Target, 3-hydroxyanthranilic acid dioxygenase from Haploplasma: MKLIETYEYNNEGYLKLFSYKEWRIAMLNYIDELDINNINHVEAHQETDEVFVLLEGKCQMILYCSERSEFEIVNLEKNKIYNIPSGVYHNHTLSNDAKVLIVEQENTDSLNSIRKYFTTEEKQKLYEIWRIKNEV

Starting nanobody, numbered sequentially: QVQLVESGGGLVQAGGSLRLSCAASGITFSRYHMAWYRQDPGKQRALVARIFNGGSTYYDDSVKGRFTISRDNAKNTVHLQMNSLKPEDTAVYYCNAASVVSWDEYWGQGTQVTVSS

Backbone model:
Amino acid sequence: MKLIETYEYNNEGYLKLFSYKEWRIAMLNYIDELDINNINHVEAHQETDEVFVLLEGKCQMILYCSERSEFEIVNLEKNKIYNIPSGVYHNHTLSNDAKVLIVEQENTDSLNSIRKYFTTEEKQKLYEIWRIKNEV
Amino acid sequence: QVQLVESGGGLVQAGGSLRLSCAASGITFSRYHMAWYRQDPGKQRALVARIFNGGSTYYDDSVKGRFTISRDNAKNTVHLQMNSLKPEDTAVYYCNAASVVSWDEYWGQGTQVTVSS
Repeated sequence: MKLIETYEYNNEGYLKLFSYKEWRIAMLNYIDELDINNINHVEAHQETDEVFVLLEGKCQMILYCSERSEFEIVNLEKNKIYNIPSGVYHNHTLSNDAKVLIVEQENTDSLNSIRKYFTTEEKQKLYEIWRIKNEV
Repeated sequence: QVQLVESGGGLVQAGGSLRLSCAASGITFSRYHMAWYRQDPGKQRALVARIFNGGSTYYDDSVKGRFTISRDNAKNTVHLQMNSLKPEDTAVYYCNAASVVSWDEYWGQGTQVTVSS
């Protein structure tokens, strides 16, 4: 039995690394689907908060308020811990060199998560807010 | 609907070989890491081998050199070639598909592998 277990992930995209009882640790690296032009939905987890920690590069959290039909973008900073409360619609877009640590409930799946896919108008609105946030 | 269907399990004598297969449908196969897990009675599933969407592989230390994972993206299949089988390899083996984009994950129903001494 090892006294310390080590995990790393150097491939693209998402991988769950390990779980303990009710929580799991995953890594999220860049993948083309997370380019702003390819973000087509947000999702909400009904049974878990979701914690994000930026390790490298840049990550922008996309938040959606369903009551107002409005987006908000938050630039993550290193050395901060960001918690997305259960039920909050979110997604993220990453820079090519981004590495993000994620903590969430082990049993998070399609049975306890809701995805909202964007209309064309919503995607255009998100991109406009993103352009302003990124000064482009 | 997503389905993962395992085949190739069975009874084999120690030192023998088996080849497990998993056919996937309902997913964009090239956008998934594929893996084999195994489960002893009363224990949690343990990772045996993974083949990432880009083709690189990972093996648990207990199977390195004896097992080989491979994938065929044209046929939407993943395989586990199991050589030099030991009684300790006796377990239910599960195919796993994990999305490279998010937490989406799917499991097969499992196939029994029994290695007699």

Every structure and outcome here is a model's prediction, plausible but untested by experiment.

## His33 and Val100

The binder's His33 (CDR1) hydrogen-bonds to the target's Tyr9, while Val100 (CDR3) pairs backbones with the target's Tyr14 and rests against its Ile31. What happens if we change His33 to Leu and Val100 to Tyr?

Predicted affinity is far lower, and the variant has no reliable placement. Leucine cannot hydrogen-bond through its side chain and tyrosine may be too large, but either could be responsible.

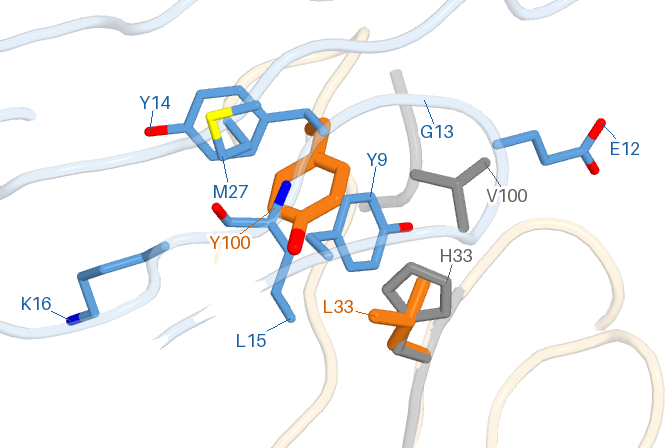
His33 to Leu and Val100 to Tyr, overlaid on the earlier pose near target Tyr9 and Tyr14, with old side chains gray, new ones orange and target residues blue. These views use one predicted model apiece and draw its polar contacts as dashes; some don't hold up in repeat predictions, and the text doesn't count them.

## Trp103

In CDR3, Trp103 hydrogen-bonds to the target's Glu43 and lies against its Tyr14, His45, Asp109, Ser110 and Ser113. What does Trp103 to Gly do?

It brings a predicted gain and becomes the baseline. Gly103 only grazes target Tyr14, and the binder's Asp104 leaves target Arg115 for Asp109. The contacts don't explain the gain, though glycine may let the loop settle more comfortably.

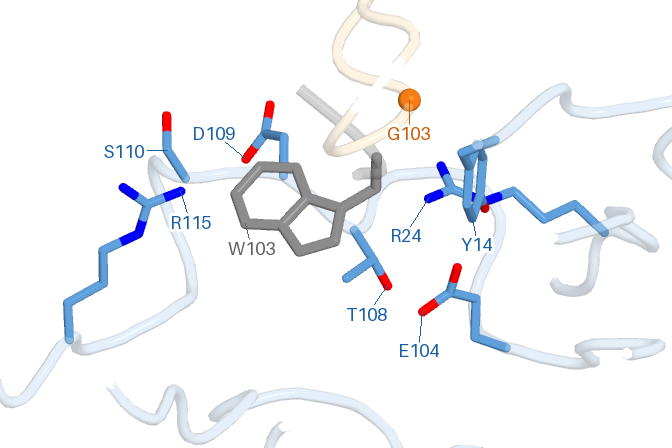
Trp103 to Gly, near target Tyr14, Asp109 and Ser110.

## Ser56 and Ser102

Ser56 (CDR2) hydrogen-bonds to target Asn11, and Ser102 (CDR3) brushes target Tyr14 and Arg24. How do Ser56 to Leu and Ser102 to Ala fare?

Predicted affinity is lower. Both new residues make only glancing contact. The missing bond to Asn11 is a plausible cause, though the substitutions are not tested separately.

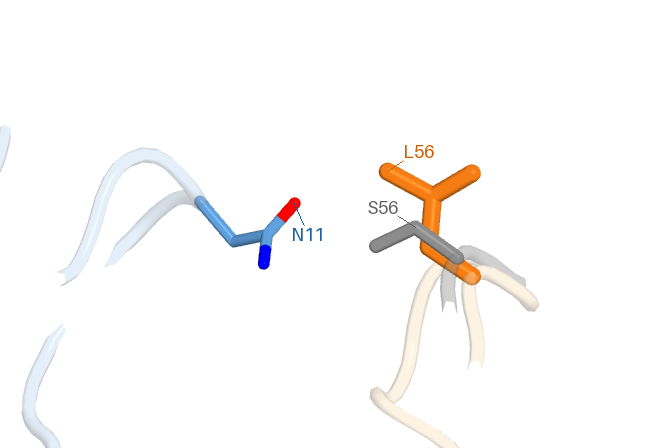
Ser56 to Leu, beside target Asn11.

## His33 and Asn53

His33 bonds to target Tyr9 and leans on Leu15, while Asn53 (CDR2) bonds to target Glu12. What about His33 to Tyr with Asn53 to Phe?

The predicted loss is large. Tyr33 bonds to the backbone of target Lys16 instead, Phe53 finds no lasting partner, and the binder's Phe52 and Ser56 release target Asn11. The rings probably disrupt the polar fit along this target loop.

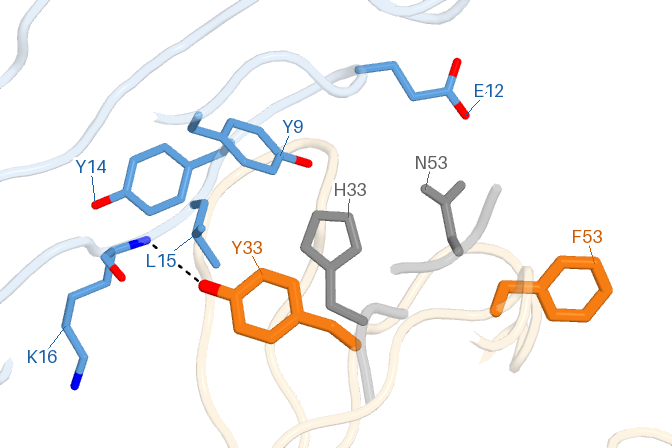
His33 to Tyr and Asn53 to Phe, near target Tyr9, Glu12 and Lys16.

## Arg31 and Ser99

Arg31 (CDR1) forms salt bridges with target Glu12 and Glu33 and lies against Ile31; Ser99 (CDR3) skims target Tyr14. Where do Arg31 to Tyr and Ser99 to Thr take us?

To much lower predicted affinity. Tyr31 hydrogen-bonds to Glu33 but makes no salt bridge, while Thr99 still only skims Tyr14. This acidic patch likely prefers a positive charge.

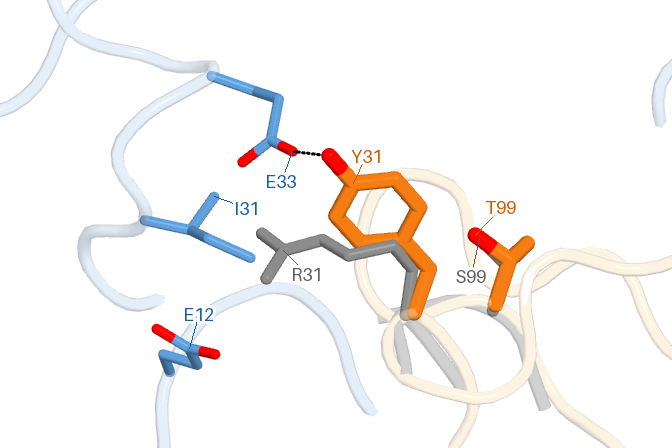
Arg31 to Tyr and Ser99 to Thr, with target Glu12, Ile31 and Glu33.

## Arg50 and Val100

Arg50 (CDR2) rests on target Leu15, and Val100 on target Ile31. What follows from Arg50 to Ser and Val100 to Ala?

Predicted affinity is about the same, so the baseline stays. Both side-chain contacts disappear, but Ala100 still pairs backbones with target Tyr14, and the binder's Phe52 takes up Leu15. Neither original side chain seems essential.

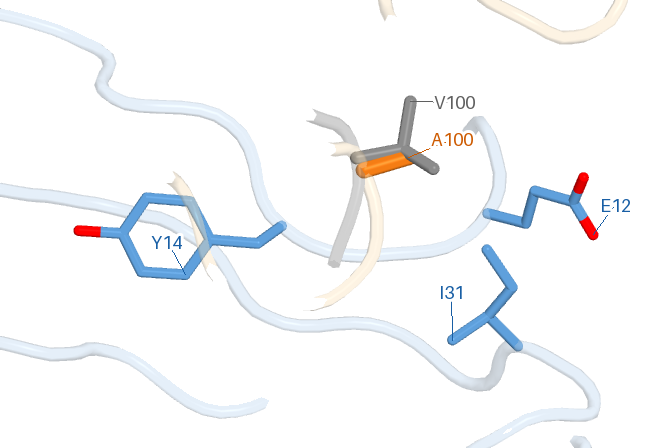
Val100 to Ala, with target Tyr14 and Ile31.

## Ser56 and Val101

Ser56 bonds to target Asn11, and Val101 (CDR3) touches target Glu33. What if we change Ser56 to Asn and Val101 to Leu?

Predicted affinity is higher, and both substitutions enter the baseline. Asn56 keeps the bond, and Leu101 extends to target Ile31. The binder's His33 and Asp104 also bond to the backbones of target Tyr14 and Ser110, respectively. Added hydrophobic contact may help, but the pair shares the credit.

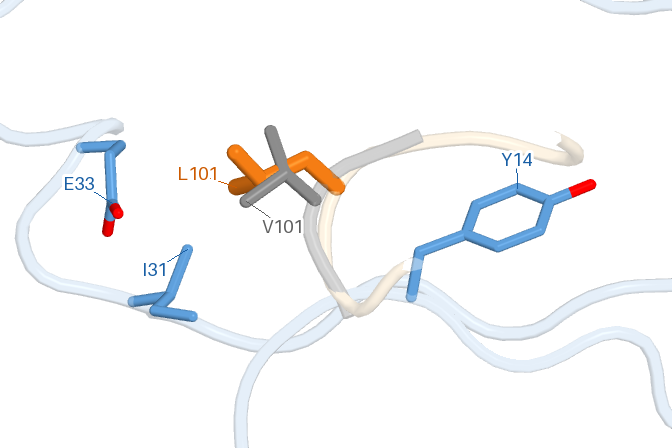
Val101 to Leu, with target Ile31 and Glu33.

## Arg50 and Val100 again

With Arg50 still on target Leu15 and Val100 against target Ile31, how do Arg50 to Tyr and Val100 to Glu compare?

They give a large predicted loss. Tyr50 keeps the Leu15 contact, but Glu100 sits close to target Glu12. Repulsion between these acids is the likeliest explanation.

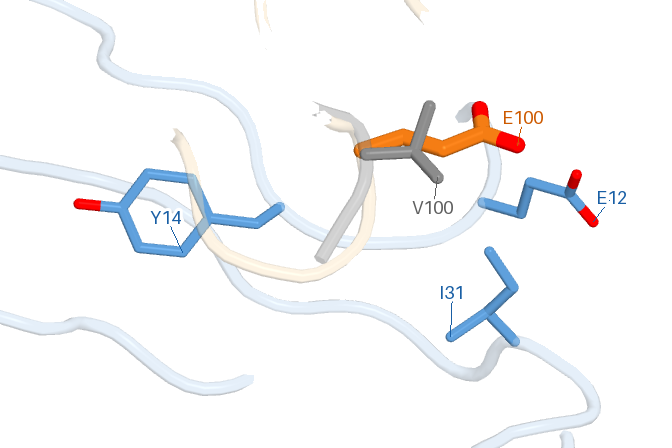
Val100 to Glu, with target Glu12, Tyr14 and Ile31.

## Val100 and Gly103

Val100 touches target Ile31, while Gly103 grazes target Tyr14, Arg24, Thr108 and Asp109. What comes of Val100 to Ala with Gly103 to Trp?

Predicted affinity hardly moves, and the baseline stands. Trp103 regains its bond to target Glu43 and its broad packing, while the binder's Asp104 trades target Ser110 for Arg115. These exchanges may cancel, or Ala100 may offset a cost of tryptophan.

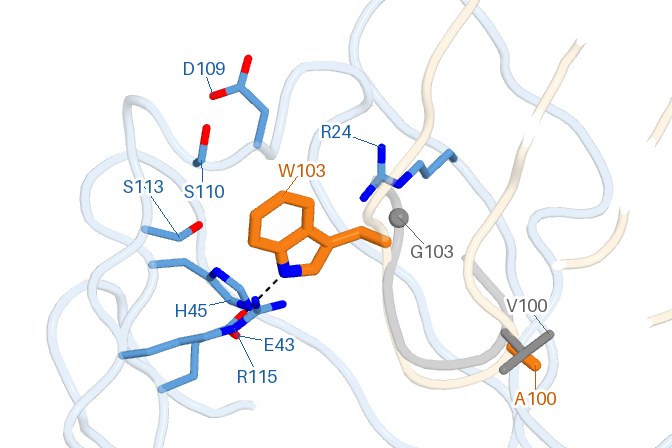
Gly103 to Trp and Val100 to Ala, with target Glu43, His45 and Ser110.

## Asn53

Asn53 hydrogen-bonds to target Glu12. Does Asn53 to Ser make a difference?

Predicted affinity is essentially unchanged, so the baseline keeps asparagine. Ser53 makes the same bond, suggesting that either small polar residue serves.

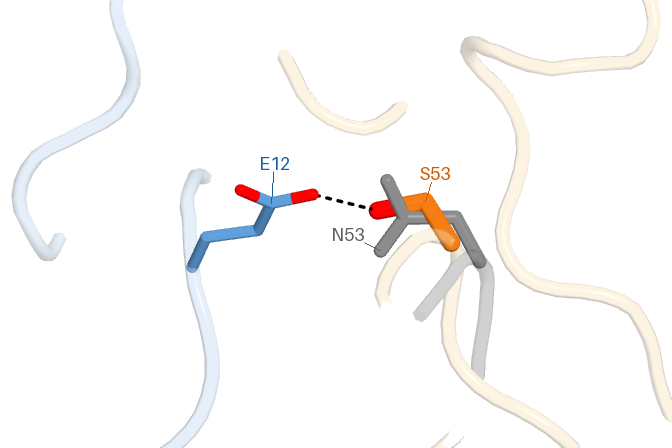
Asn53 to Ser, beside target Glu12.

## Asn53 and Val100

Asn53 still bonds to target Glu12, and Val100 meets target Tyr14 and Ile31. What if Asn53 to Ser accompanies Val100 to Ala?

The result is a predicted gain, and both are carried forward. The hydrogen bonds at both positions survive. The binder's Gly54 backbone now bonds to Glu12, and its Gly103 backbone to target Lys16. Since Ser53 alone is neutral, Ala100 appears to matter here, perhaps because the smaller pair allows a closer approach.

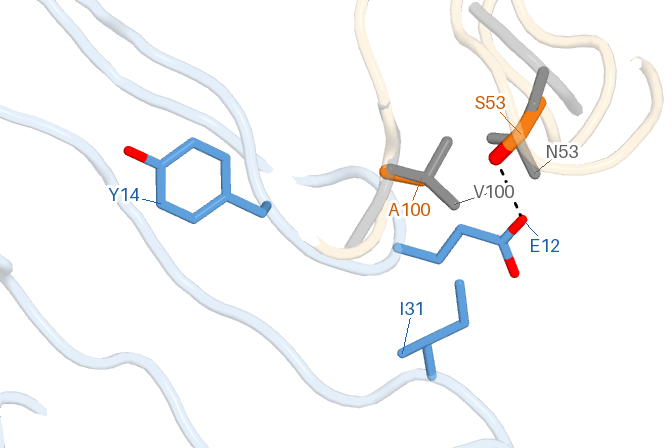
Asn53 to Ser and Val100 to Ala, with target Glu12, Tyr14 and Ile31.

## Leu101 and Gly103

Leu101 lies against target Ile31 and Glu33, and the Gly103 backbone bonds to target Lys16. How does the interface take Leu101 to His and Gly103 to Met?

Predicted affinity is far lower. His101 adds a bond to Glu33, and Met103 presses on target Tyr14, His45, Thr108 and Asp109. However, the Gly103 bond is gone, and the binder's Ser53 and Gly54 release target Glu12, suggesting that the whole binder shifts.

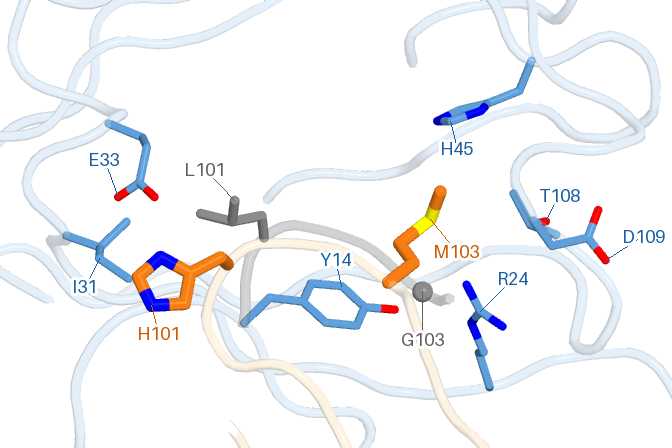
Leu101 to His and Gly103 to Met, with target Tyr14, Glu33 and His45.

## Gly54 and Ala100

Gly54 (CDR2) and Ala100 bond through their backbones to target Glu12 and Tyr14, respectively. What do Gly54 to Asn and Ala100 to Val bring?

A predicted loss. Asn54 adds a bond to target Asn11, and Val100 reaches target Ile31, but the binder's Leu101 leaves Ile31 and Gly103 loses target Lys16. The added bulk may displace these neighbors.

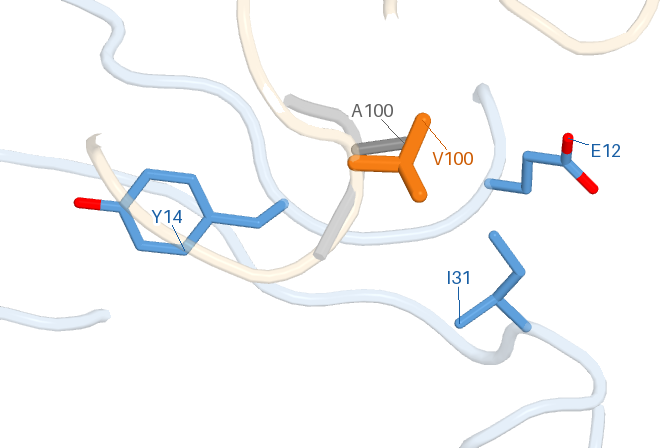
Ala100 to Val, with target Tyr14 and Ile31.

## Leu101 and Gly103 again

Leu101 covers target Ile31 and Glu33, and Gly103 holds target Lys16. What about Leu101 to Ser with Gly103 to Leu?

This variant has much lower predicted affinity. Ser101 bonds to Glu33 but misses Ile31. Leu103 meets target Tyr14 and Thr108 instead of Lys16, and the binder's Asp104 releases target Ser110. The new contacts apparently cannot replace the old, though neither substitution is isolated.

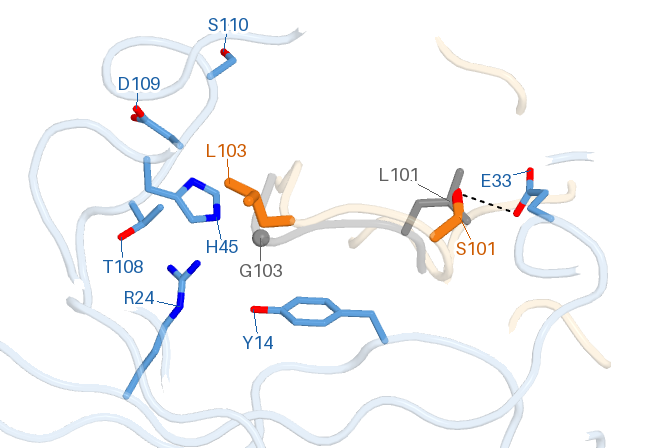
Leu101 to Ser and Gly103 to Leu, with target Tyr14, Glu33 and Thr108.

## Gly54 and Leu101

The Gly54 backbone bonds to target Glu12, while Leu101 sits on target Ile31 and Glu33. What is the effect of Gly54 to Arg and Leu101 to Phe?

Predicted affinity is lower. Arg54 forms salt bridges with target Asp32 and Glu33 and lies on Ile31, while Phe101 only brushes target Tyr14 and Arg115. The two long side chains may compete for the same patch.

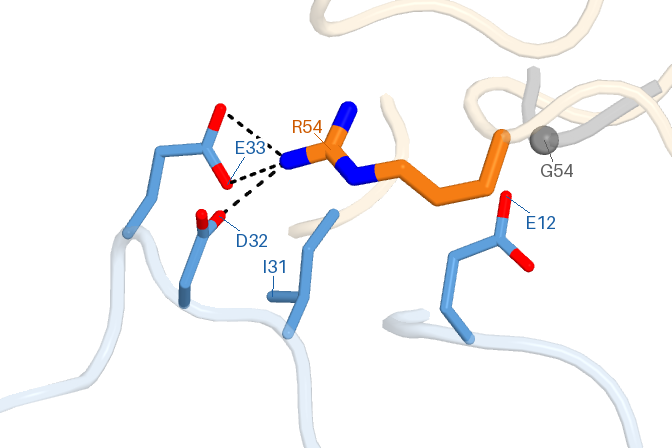
Gly54 to Arg, with target Glu12, Asp32 and Glu33.

## Ser102 and Asp104

Ser102 skims target Tyr14. Its CDR3 neighbor Asp104 bonds to target Ser110 but sits near the like-charged Asp109. How do Ser102 to Tyr and Asp104 to Val turn out?

They produce a predicted loss. Tyr102 rests on target Arg115, Val104 makes no stable contact, and the binder's Gly103 loses target Lys16. The bonds to Ser110 may be worth more than relieving the repulsion.

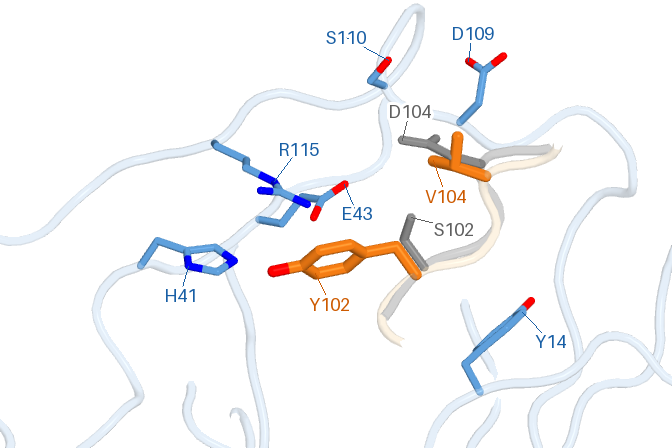
Ser102 to Tyr and Asp104 to Val, with target Asp109, Ser110 and Arg115.

## Arg31 and Gly54

Arg31 bridges target Glu12 and Glu33, and the Gly54 backbone also bonds to Glu12. What happens with Arg31 to Met and Gly54 to Ile?

The predicted loss is large. Met31 rests on target Ile31 and Glu33, and Ile54 on target Asn11 and Glu12, but the salt bridges and backbone bond vanish. Nonpolar side chains probably leave these acids poorly partnered.

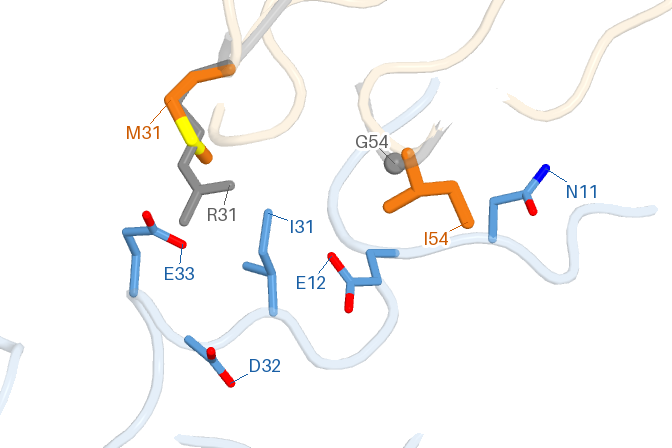
Arg31 to Met and Gly54 to Ile, with target Asn11, Glu12 and Glu33.

## What this target wants

The best design combines Asn53 to Ser, Ser56 to Asn, Val100 to Ala, Val101 to Leu and Trp103 to Gly. Its predicted affinity is far higher than the starting nanobody's, and its interface is modelled with confidence.

Final sequence: QVQLVESGGGLVQAGGSLRLSCAASGITFSRYHMAWYRQDPGKQRALVARIFSGGNTYYDDSVKGRFTISRDNAKNTVHLQMNSLKPEDTAVYYCNAASALSGDEYWGQGTQVTVSS

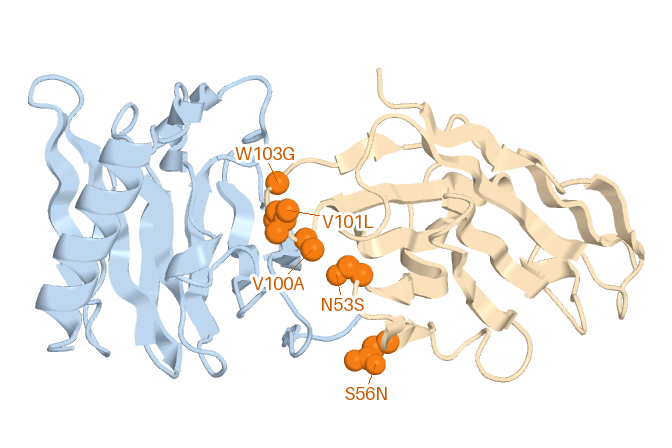
The final complex, with the target pale blue, the binder pale orange and side chains that differ from the start as orange spheres.

In CDR1, the predictions favor a positive Arg31 facing target Glu12 and Glu33, and His33 bonding to target Tyr9 and Tyr14. In CDR2, they favor an aromatic Phe52 on target Tyr9 and Asn11, small polar residues at 53 and 56 for target Glu12 and Asn11, and glycine at 54.

In CDR3, they favor a small residue at 100 pairing backbones with target Tyr14, leucine at 101 against target Ile31, and glycine at 103, although tryptophan is tolerated alongside Ala100. The binder's Asp104 bonds to target Ser110, and its Glu105 forms a salt bridge with target Lys16.

The predictions argue against an acid at 100, an uncharged residue at 31, and added bulk that displaces existing hydrogen bonds. Most of these preferences come from paired substitutions, so each single position carries some doubt.